# Minibinder variants against a DJ-1/PfpI domain-containing protein

The target is a DJ-1/PfpI domain-containing protein from Anaerolineae.

Target sequence: MTKSNNYIFVLWGHNFEEHIATTFITQFREAGLLVKVVGVTPGQISGAHGLILAPDLMLSRAMPLAAQAICVVIPAAGCNLTSLKNDPRLLEFFRLARSNGAKFVVGGLNEADFKHLELLSLAPEDVFIYPASDELVEFARQVVRLMVVMS

Starting minibinder: MKLKLKIPDAGIVMTEESPESLVIIEDIEDEEVKERVKDFIREFLRENGIDYDIESGDKVVQEKDKDNYVFIYVLSSETGKIKRFEIELNR

The predicted pose of the binder on its target:
């Protein structure tokens, strides 16, 4: 049975980059795209600058929707969610999103971070690295245009 | 329902009364505590009719939500496959 919705997931844990997350969320939602903010830990989640934001879903509740993902945004430097290697929930979520052809929008990468992407089996053409704050809004608009075509 | 494990020194509380909880077993530094928690999860799965053999090298996460569902994920060290179990407490 095929689901008709395509989702954009913004996935965050403690110390997420608030301005990155809110920029993508606002741009996607203003374009009419279905955005789910997913918290990787239970309860309230505090960003790197102390802003406490409530996600739409906890990770395990987002899991049944993961195979409908067209984009996953990780608003944290280096795609390094703290427990990636030790947290099979994150690995399974990414696997399901990848199986649907989702694009991954992540922060700047170093060599260790590329190993994390390899563990997720992501092709370089499916990974978009968001820029510094000066260029972030225009970058987010470009991603929105792509997601509209994919939806 | 028999979800009762408290190891306060390791920061582990997994009870039916908790509103939400998350335990990433591989973040536990004490190997004896880690194995105790894995044994608890093995027993919990068995008590709920799930016949799955968690190996010592497997990576395990247990999560409880406020709607009294327990989610258990196991990444097999041998196969690399992930199993997801969803168990409703309170009947």
């Amino acid at each position: 049975m095929t689901k008709s919705n395509n989702y954009i997931f913004v996935l965050w844990g403690h110390n997420f980059e608030e301005h990155i997350a809110t920029t993508f969320i606002t741009q996607f939602r203003e374009a009419g795209l279905l955005v789910k903010v997913v918290g990787v830990t239970p309860g309230q989640i505090s960003g790197a600058h102390g802003l406490i934001l409530a996600p739409d879903l906890m990770l395990s509740r987002a899991m049944p929707l993961a195979a409908q993902a067209i984009c996953v945004v990780i608003p944290a430097a280096g795609c390094n969610l703290t427990s990636l290697k030790n947290d099979p929930r994150l690995l399974e979520f990414f696997r399901l999103a990848r199986s649907n052809g989702a694009k991954f929008v992540v922060g700047g990468l170093n060599e260790a971070d590329f190993k994390h992407l390899e563990l997720l089996s992501l092709a370089p053409e499916d990974v978009f690295i968001y820029p510094a704050s000066d260029e972030l809004v225009e970058f987010a608009r470009q991603v929105v245009r792509l997601m509209v075509v994919m939806s | 329902m028999k979800l009762k494990l408290k190891i306060p020194d390791a920061g582990i509380v997994m009870t039916e009364e908790s509103p939400e909880s998350l335990v990433i077993i591989e973040d536990i530094e004490d190997e004896e505590v880690k194995e105790r928690v894995k044994d608890f999860i093995r027993e919990f799965l068995r008590e709920n009719g799930i016949d799955y053999d968690i190996e010592s090298g497997d990576k395990v996460v247990q999560e409880k939500d406020k709607d009294n569902y327990v989610f258990i994920y196991v990444l097999s060290s041998e196969t690399g496959k992930i199993k997801r179990f969803e168990i409703e407490l309170n009947r």

All structures are computed, and each change in binding reflects how a model judges the variant's interface rather than any measurement.

## The binder's sheet around target P88 and R89

The starting design is the first template, and I24H/I82H replaces two of its isoleucines. I24, on strand 3, rests against target N86 and D87, while I82, on strand 6, lies against the helical target residues P88, L91 and E92. The variant is predicted to weaken binding greatly, and the model finds no reliable placement for it. A polar histidine ring may be a poor substitute for an aliphatic side chain at either site, but the two effects cannot be separated.

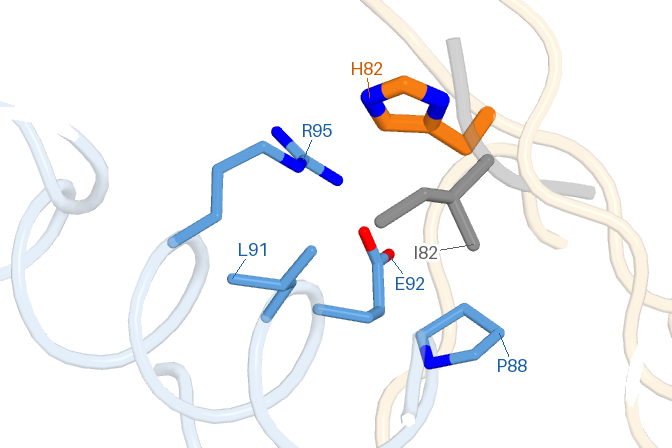
I82H, overlaid on the template's pose near target P88, L91, E92 and R95, with the old side chain in gray, the new one in orange and target residues in blue. The close-ups each come from a single predicted structure, whose polar contacts are dashed; the text goes by what most predictions agree on, which may be fewer bonds.

I82Q alters only the strand 6 isoleucine that covers target P88, L91 and E92. Predicted affinity decreases sharply, and the binder's position becomes uncertain. The proline and leucine offer a nonpolar surface, which the amide of glutamine probably covers less well than a branched hydrocarbon does.

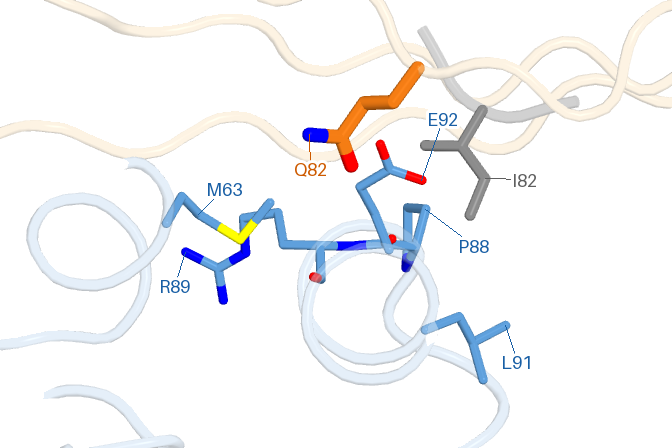
I82Q with target M63, P88, R89, L91 and E92.

Y73P replaces a strand 5 tyrosine that hydrogen bonds to target S60 and lies against S60, M63, P88 and R89. This mutation is predicted to diminish binding severely, leaving no dependable model of the complex. Proline has neither the aromatic ring nor the hydroxyl, and its lack of a backbone NH may also disrupt the sheet.

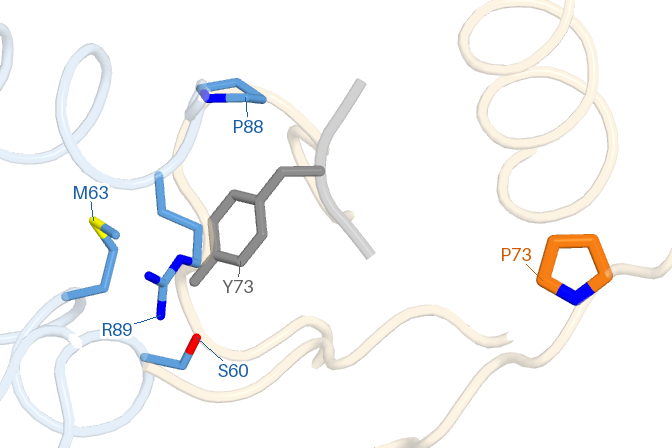
Y73P, overlaid on the template's pose, with target S60, M63, P88 and R89.

On strand 4, E63D shortens a glutamate that contacts target M58, hydrogen bonds to S60 and forms a salt bridge with R89. A large decrease in predicted affinity follows, and the variant cannot be docked with confidence. The charge is unchanged, so the shorter reach may matter in this template, although that need not hold in other sequence backgrounds.

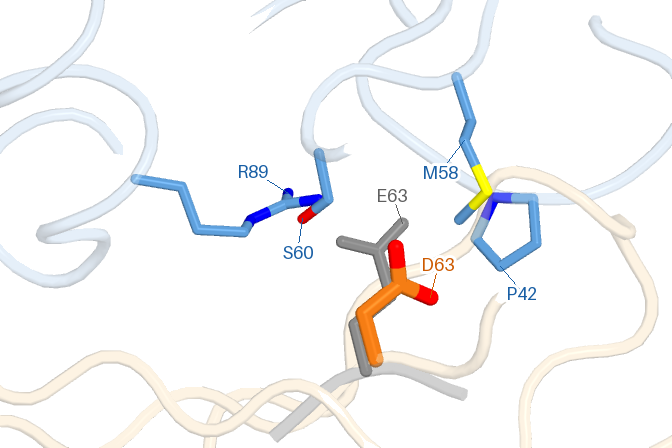
E63D, overlaid on the template's pose, with target P42, M58, S60 and R89.

V61G removes the side chain of a strand 4 valine that sits against target D87, P88 and R89. Binding is predicted to weaken markedly, and no trustworthy pose emerges. Glycine leaves nothing to meet the target's proline, and its flexibility may loosen the strand. The starting design remains the template.

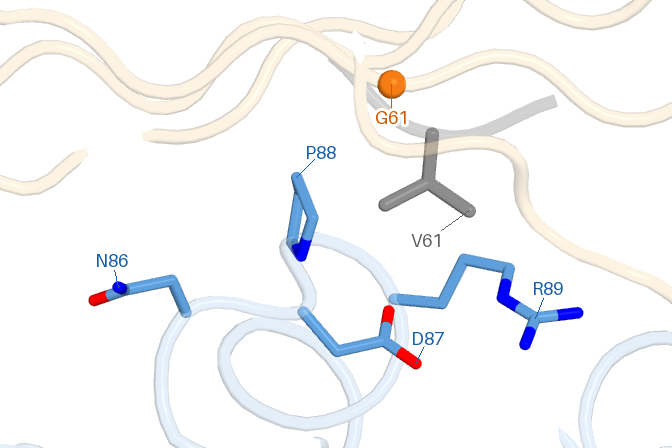
V61G with target N86, D87, P88 and R89.

## The rim near target N86 and R95

K81E reverses the charge of a strand 6 lysine that has no consistent contact with the target. The mutation is predicted to strengthen binding. E81 only grazes target R95, but the backbone of neighboring binder G80 gains a hydrogen bond to that arginine, while binder L22 loses contact with target T41. Replacing a positive charge with a negative one plausibly makes it easier for R95 to approach. This variant becomes the template.

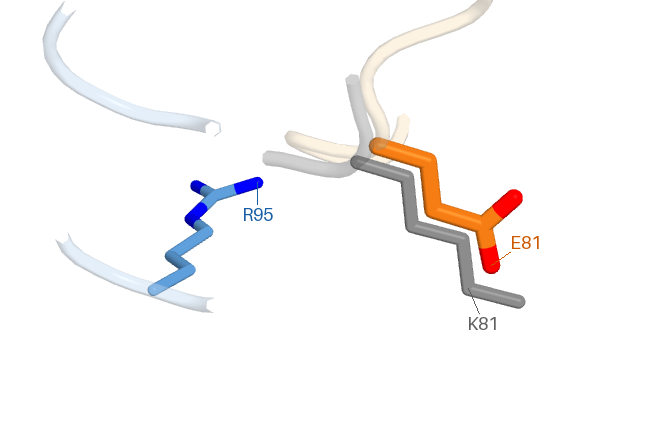
K81E with target R95.

K59L changes a strand 4 lysine that, in the new template, lightly brushes target N86 and P88. Predicted affinity decreases steeply, and the model cannot settle on a bound arrangement. Such faint contacts do not explain so large an effect. In the starting design, however, K59 hydrogen bonds to the backbone of target K85, an interaction that a leucine side chain cannot make.

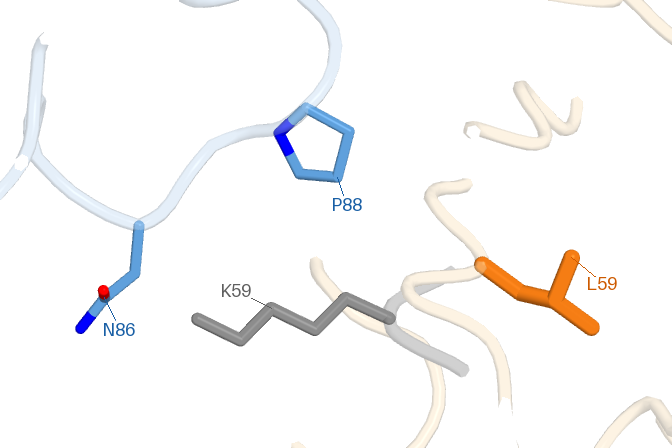
K59L, overlaid on the template's pose, with target N86 and P88.

K59I puts a β-branched residue in place of the same lysine beside target N86 and P88. It is predicted to diminish binding heavily, again without a credible pose. Isoleucine generally suits β-strands, so the two results suggest that this site prefers a flexible, charged side chain to a bulky hydrophobic one.

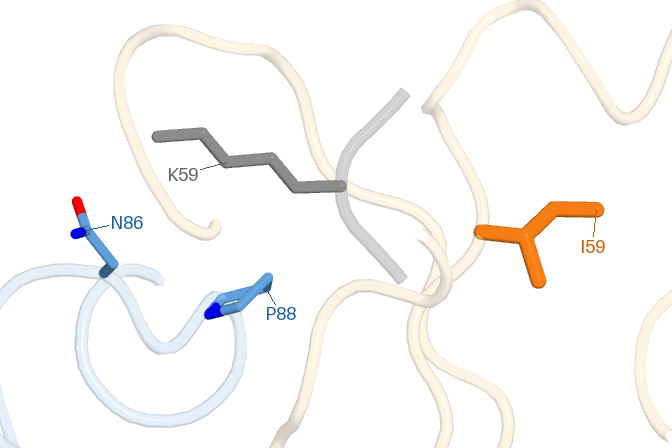
K59I, overlaid on the template's pose, with target N86 and P88.

I82D introduces a carboxylate where the isoleucine meets target P88, L91 and E92. Binding is predicted to weaken drastically, and the binder's placement is unresolved. Aspartate would remove nonpolar cover from P88 and L91 and could repel E92. Together with the glutamine result, this points to a preference for hydrocarbon at position 82.

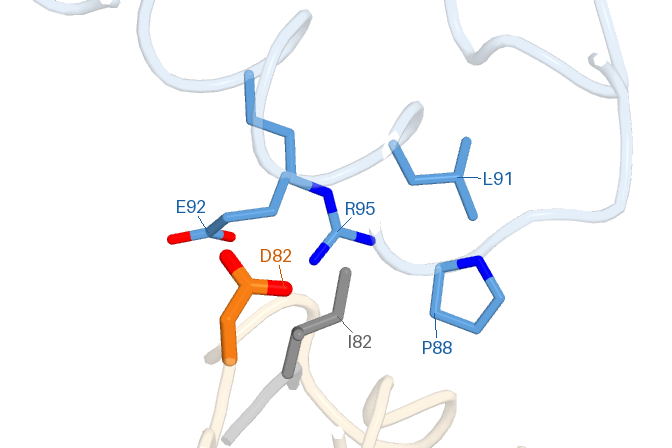
I82D, overlaid on the template's pose, with target P88, L91, E92 and R95.

## Strand 4 and its neighbors

Q62I replaces a strand 4 glutamine that makes no lasting contact with the target. Predicted affinity increases. I62 also stays clear of the target, but binder Y73 picks up contact with target P88, as seen in the starting design. The benefit is probably indirect, with a hydrophobic residue steadying the strand that presents binder V61 and E63. Q62I joins K81E in the template.

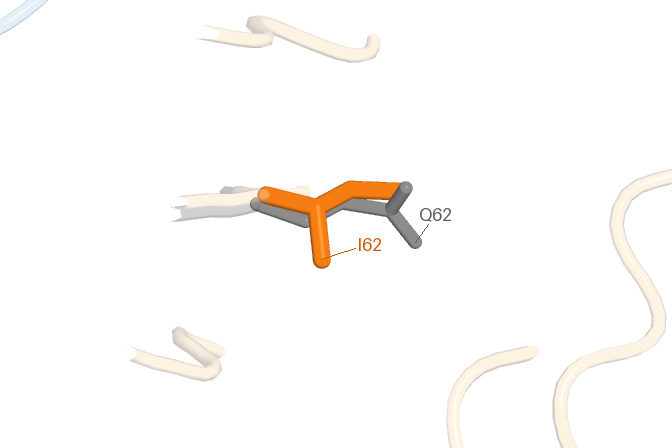
Q62I, with no target residue close enough to be drawn.

K59A/F71L trims two side chains. K59 skims target K85, N86 and P88, and F71, on strand 5, lies against target S60 and R61. The pair is predicted to weaken binding. A59 remains loosely near N86 and P88, and L71 makes only faint contact with S60. Binder L22 regains target T41, but binder E63, D65 and Y69 lose their packing against target R89, M58 and R61, respectively. The phenylalanine ring may help organize the surface around target R61, although either mutation could account for the decline.

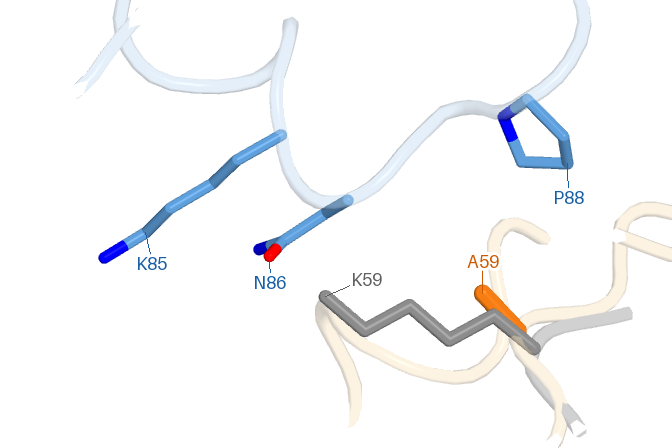
K59A with target K85, N86 and P88.

I62L exchanges the template's isoleucine, which has no steady target contact, for its isomer. Predicted affinity is essentially unchanged, and L62 likewise stays out of the interface. Hydrophobic character therefore seems to matter more here than β-branching. The template keeps I62.

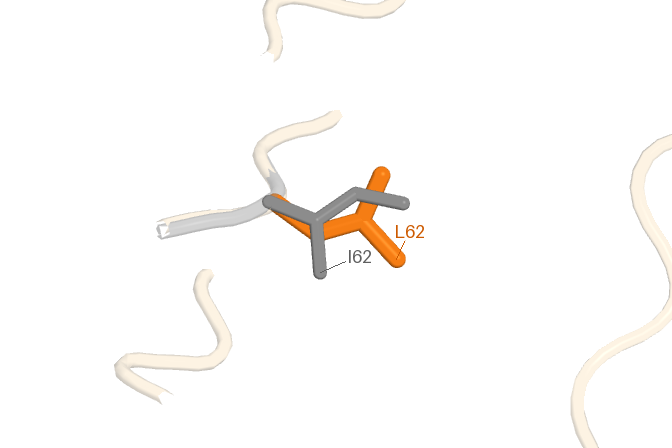
I62L, with no target residue near enough to be shown.

V61R places a long, positively charged side chain where the valine meets target D87, P88 and R89. The variant is predicted to diminish binding substantially. The new arginine forms a salt bridge with D87 and still contacts P88 and R89, but binder I24 loses target N86 and D87, and binder E26 loses N86. Its bulk probably displaces strand 3 and the following loop, at a cost that the salt bridge does not repay.

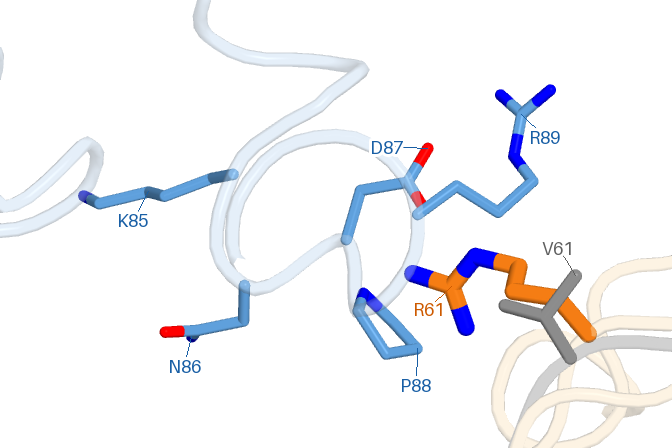
V61R with target K85, N86, D87, P88 and R89.

E63A/E81Y removes two carboxylates. E63 lies against target M58 and R89, hydrogen bonds to S60 and pairs with the charge of R89, while E81 grazes target R95. Predicted affinity decreases by a wide margin. A63 keeps only marginal contact with its former partners, and Y81 makes no steady contact. Binder Y73 shifts its hydrogen bond to the backbone of target S60 and loses P88, and the bond from binder G80 to target R95 disappears. Both acids may help hold target arginines, but their separate contributions are unknown.

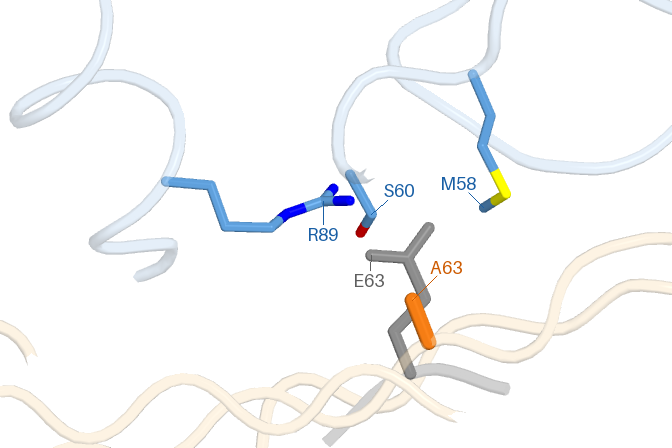
E63A with target M58, S60 and R89.

E20D/E63D shortens two glutamates. E20, in a loop, rests on target P42 and hydrogen bonds to the backbone of G43, and E63 engages target M58, S60 and R89. Binding is predicted to stay about the same. D20 keeps P42 but loses the hydrogen bond. D63 retains the S60 hydrogen bond and the R89 salt bridge, although neither it nor binder D65 now packs against M58. Aspartate can therefore serve at position 63, despite the earlier E63D result. The difference could come from E20D or from the K81E and Q62I already present. The template is unchanged.

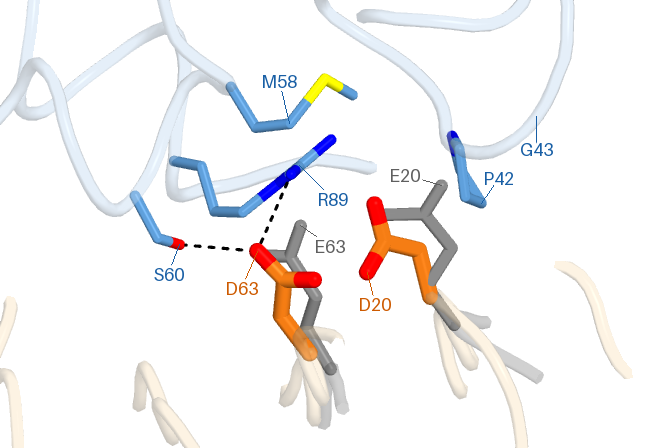
E20D/E63D with target P42, G43, M58, S60 and R89.

V61S/I82V reduces two side chains that flank target P88. V61 also touches target D87 and R89, and I82 also touches L91 and E92. The combination is predicted to boost binding. S61 now contacts only P88, and V82 contacts P88 and E92. Binder K59 regains its hydrogen bond to the backbone of target K85. Binder I24 and D27 lose their interactions with target N86, and E63 packs less closely against R89 while keeping the salt bridge. Smaller side chains may let the sheet settle differently around P88, but neither mutation is tested alone. Both are carried forward.

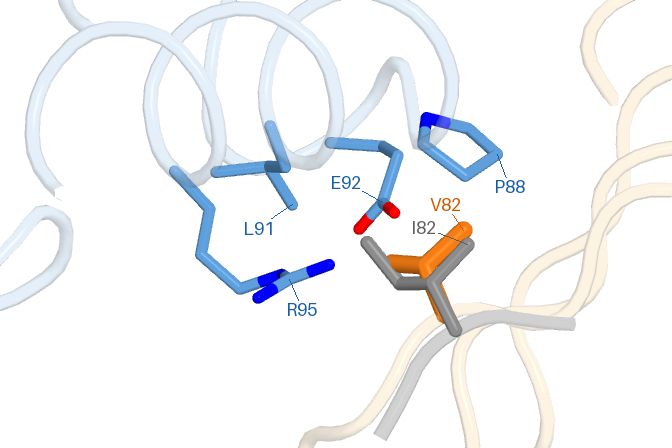
I82V with target P88, L91, E92 and R95.

## The interface as a whole

The best design is V61S/Q62I/K81E/I82V. Its interface is modelled with confidence, and its predicted affinity is far higher than that of the starting design.

Final sequence: MKLKLKIPDAGIVMTEESPESLVIIEDIEDEEVKERVKDFIREFLRENGIDYDIESGDKVSIEKDKDNYVFIYVLSSETGEVKRFEIELNR

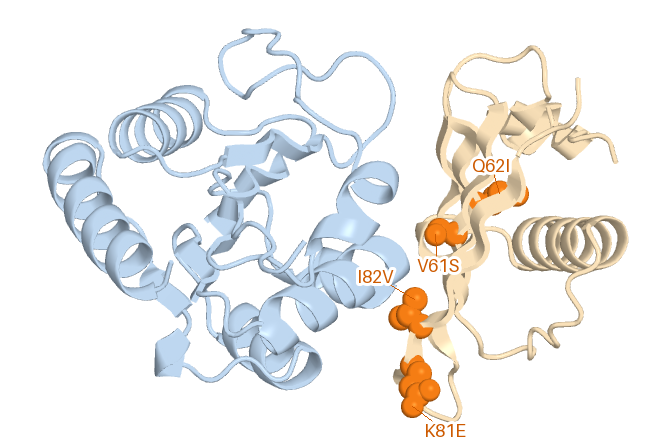
The final complex, with the target in pale blue, the binder in pale orange and side chains that differ from the start as orange spheres.

The predictions favor a binder sheet that surrounds target P88 with a tyrosine at position 73, a small side chain at 61 and a branched aliphatic residue at 82. Serine at 61 with valine at 82 is the best pairing tried. A carboxylate at 63 links target S60 and R89, with glutamate the safer choice across templates. Lysine at 59 reaches the backbone of target K85, and F71 appears worth keeping against target S60 and R61. Outside the main contact, the predictions favor a hydrophobic residue at 62 and glutamate at 81, near target R95.

Other modelled contacts persist without being tested individually. Binder D65, D67 and Y69 surround target R61, and binder R84 meets target S60 and M63. Binder E20 and L22 cover target P42, while I24 and E26 meet target D87 and N86.

The predictions disfavor polar or acidic residues at binder position 82, proline at 73, glycine or arginine at 61, and bulky hydrophobic residues at 59. A new salt bridge is not expected to help if it pushes neighboring contacts away.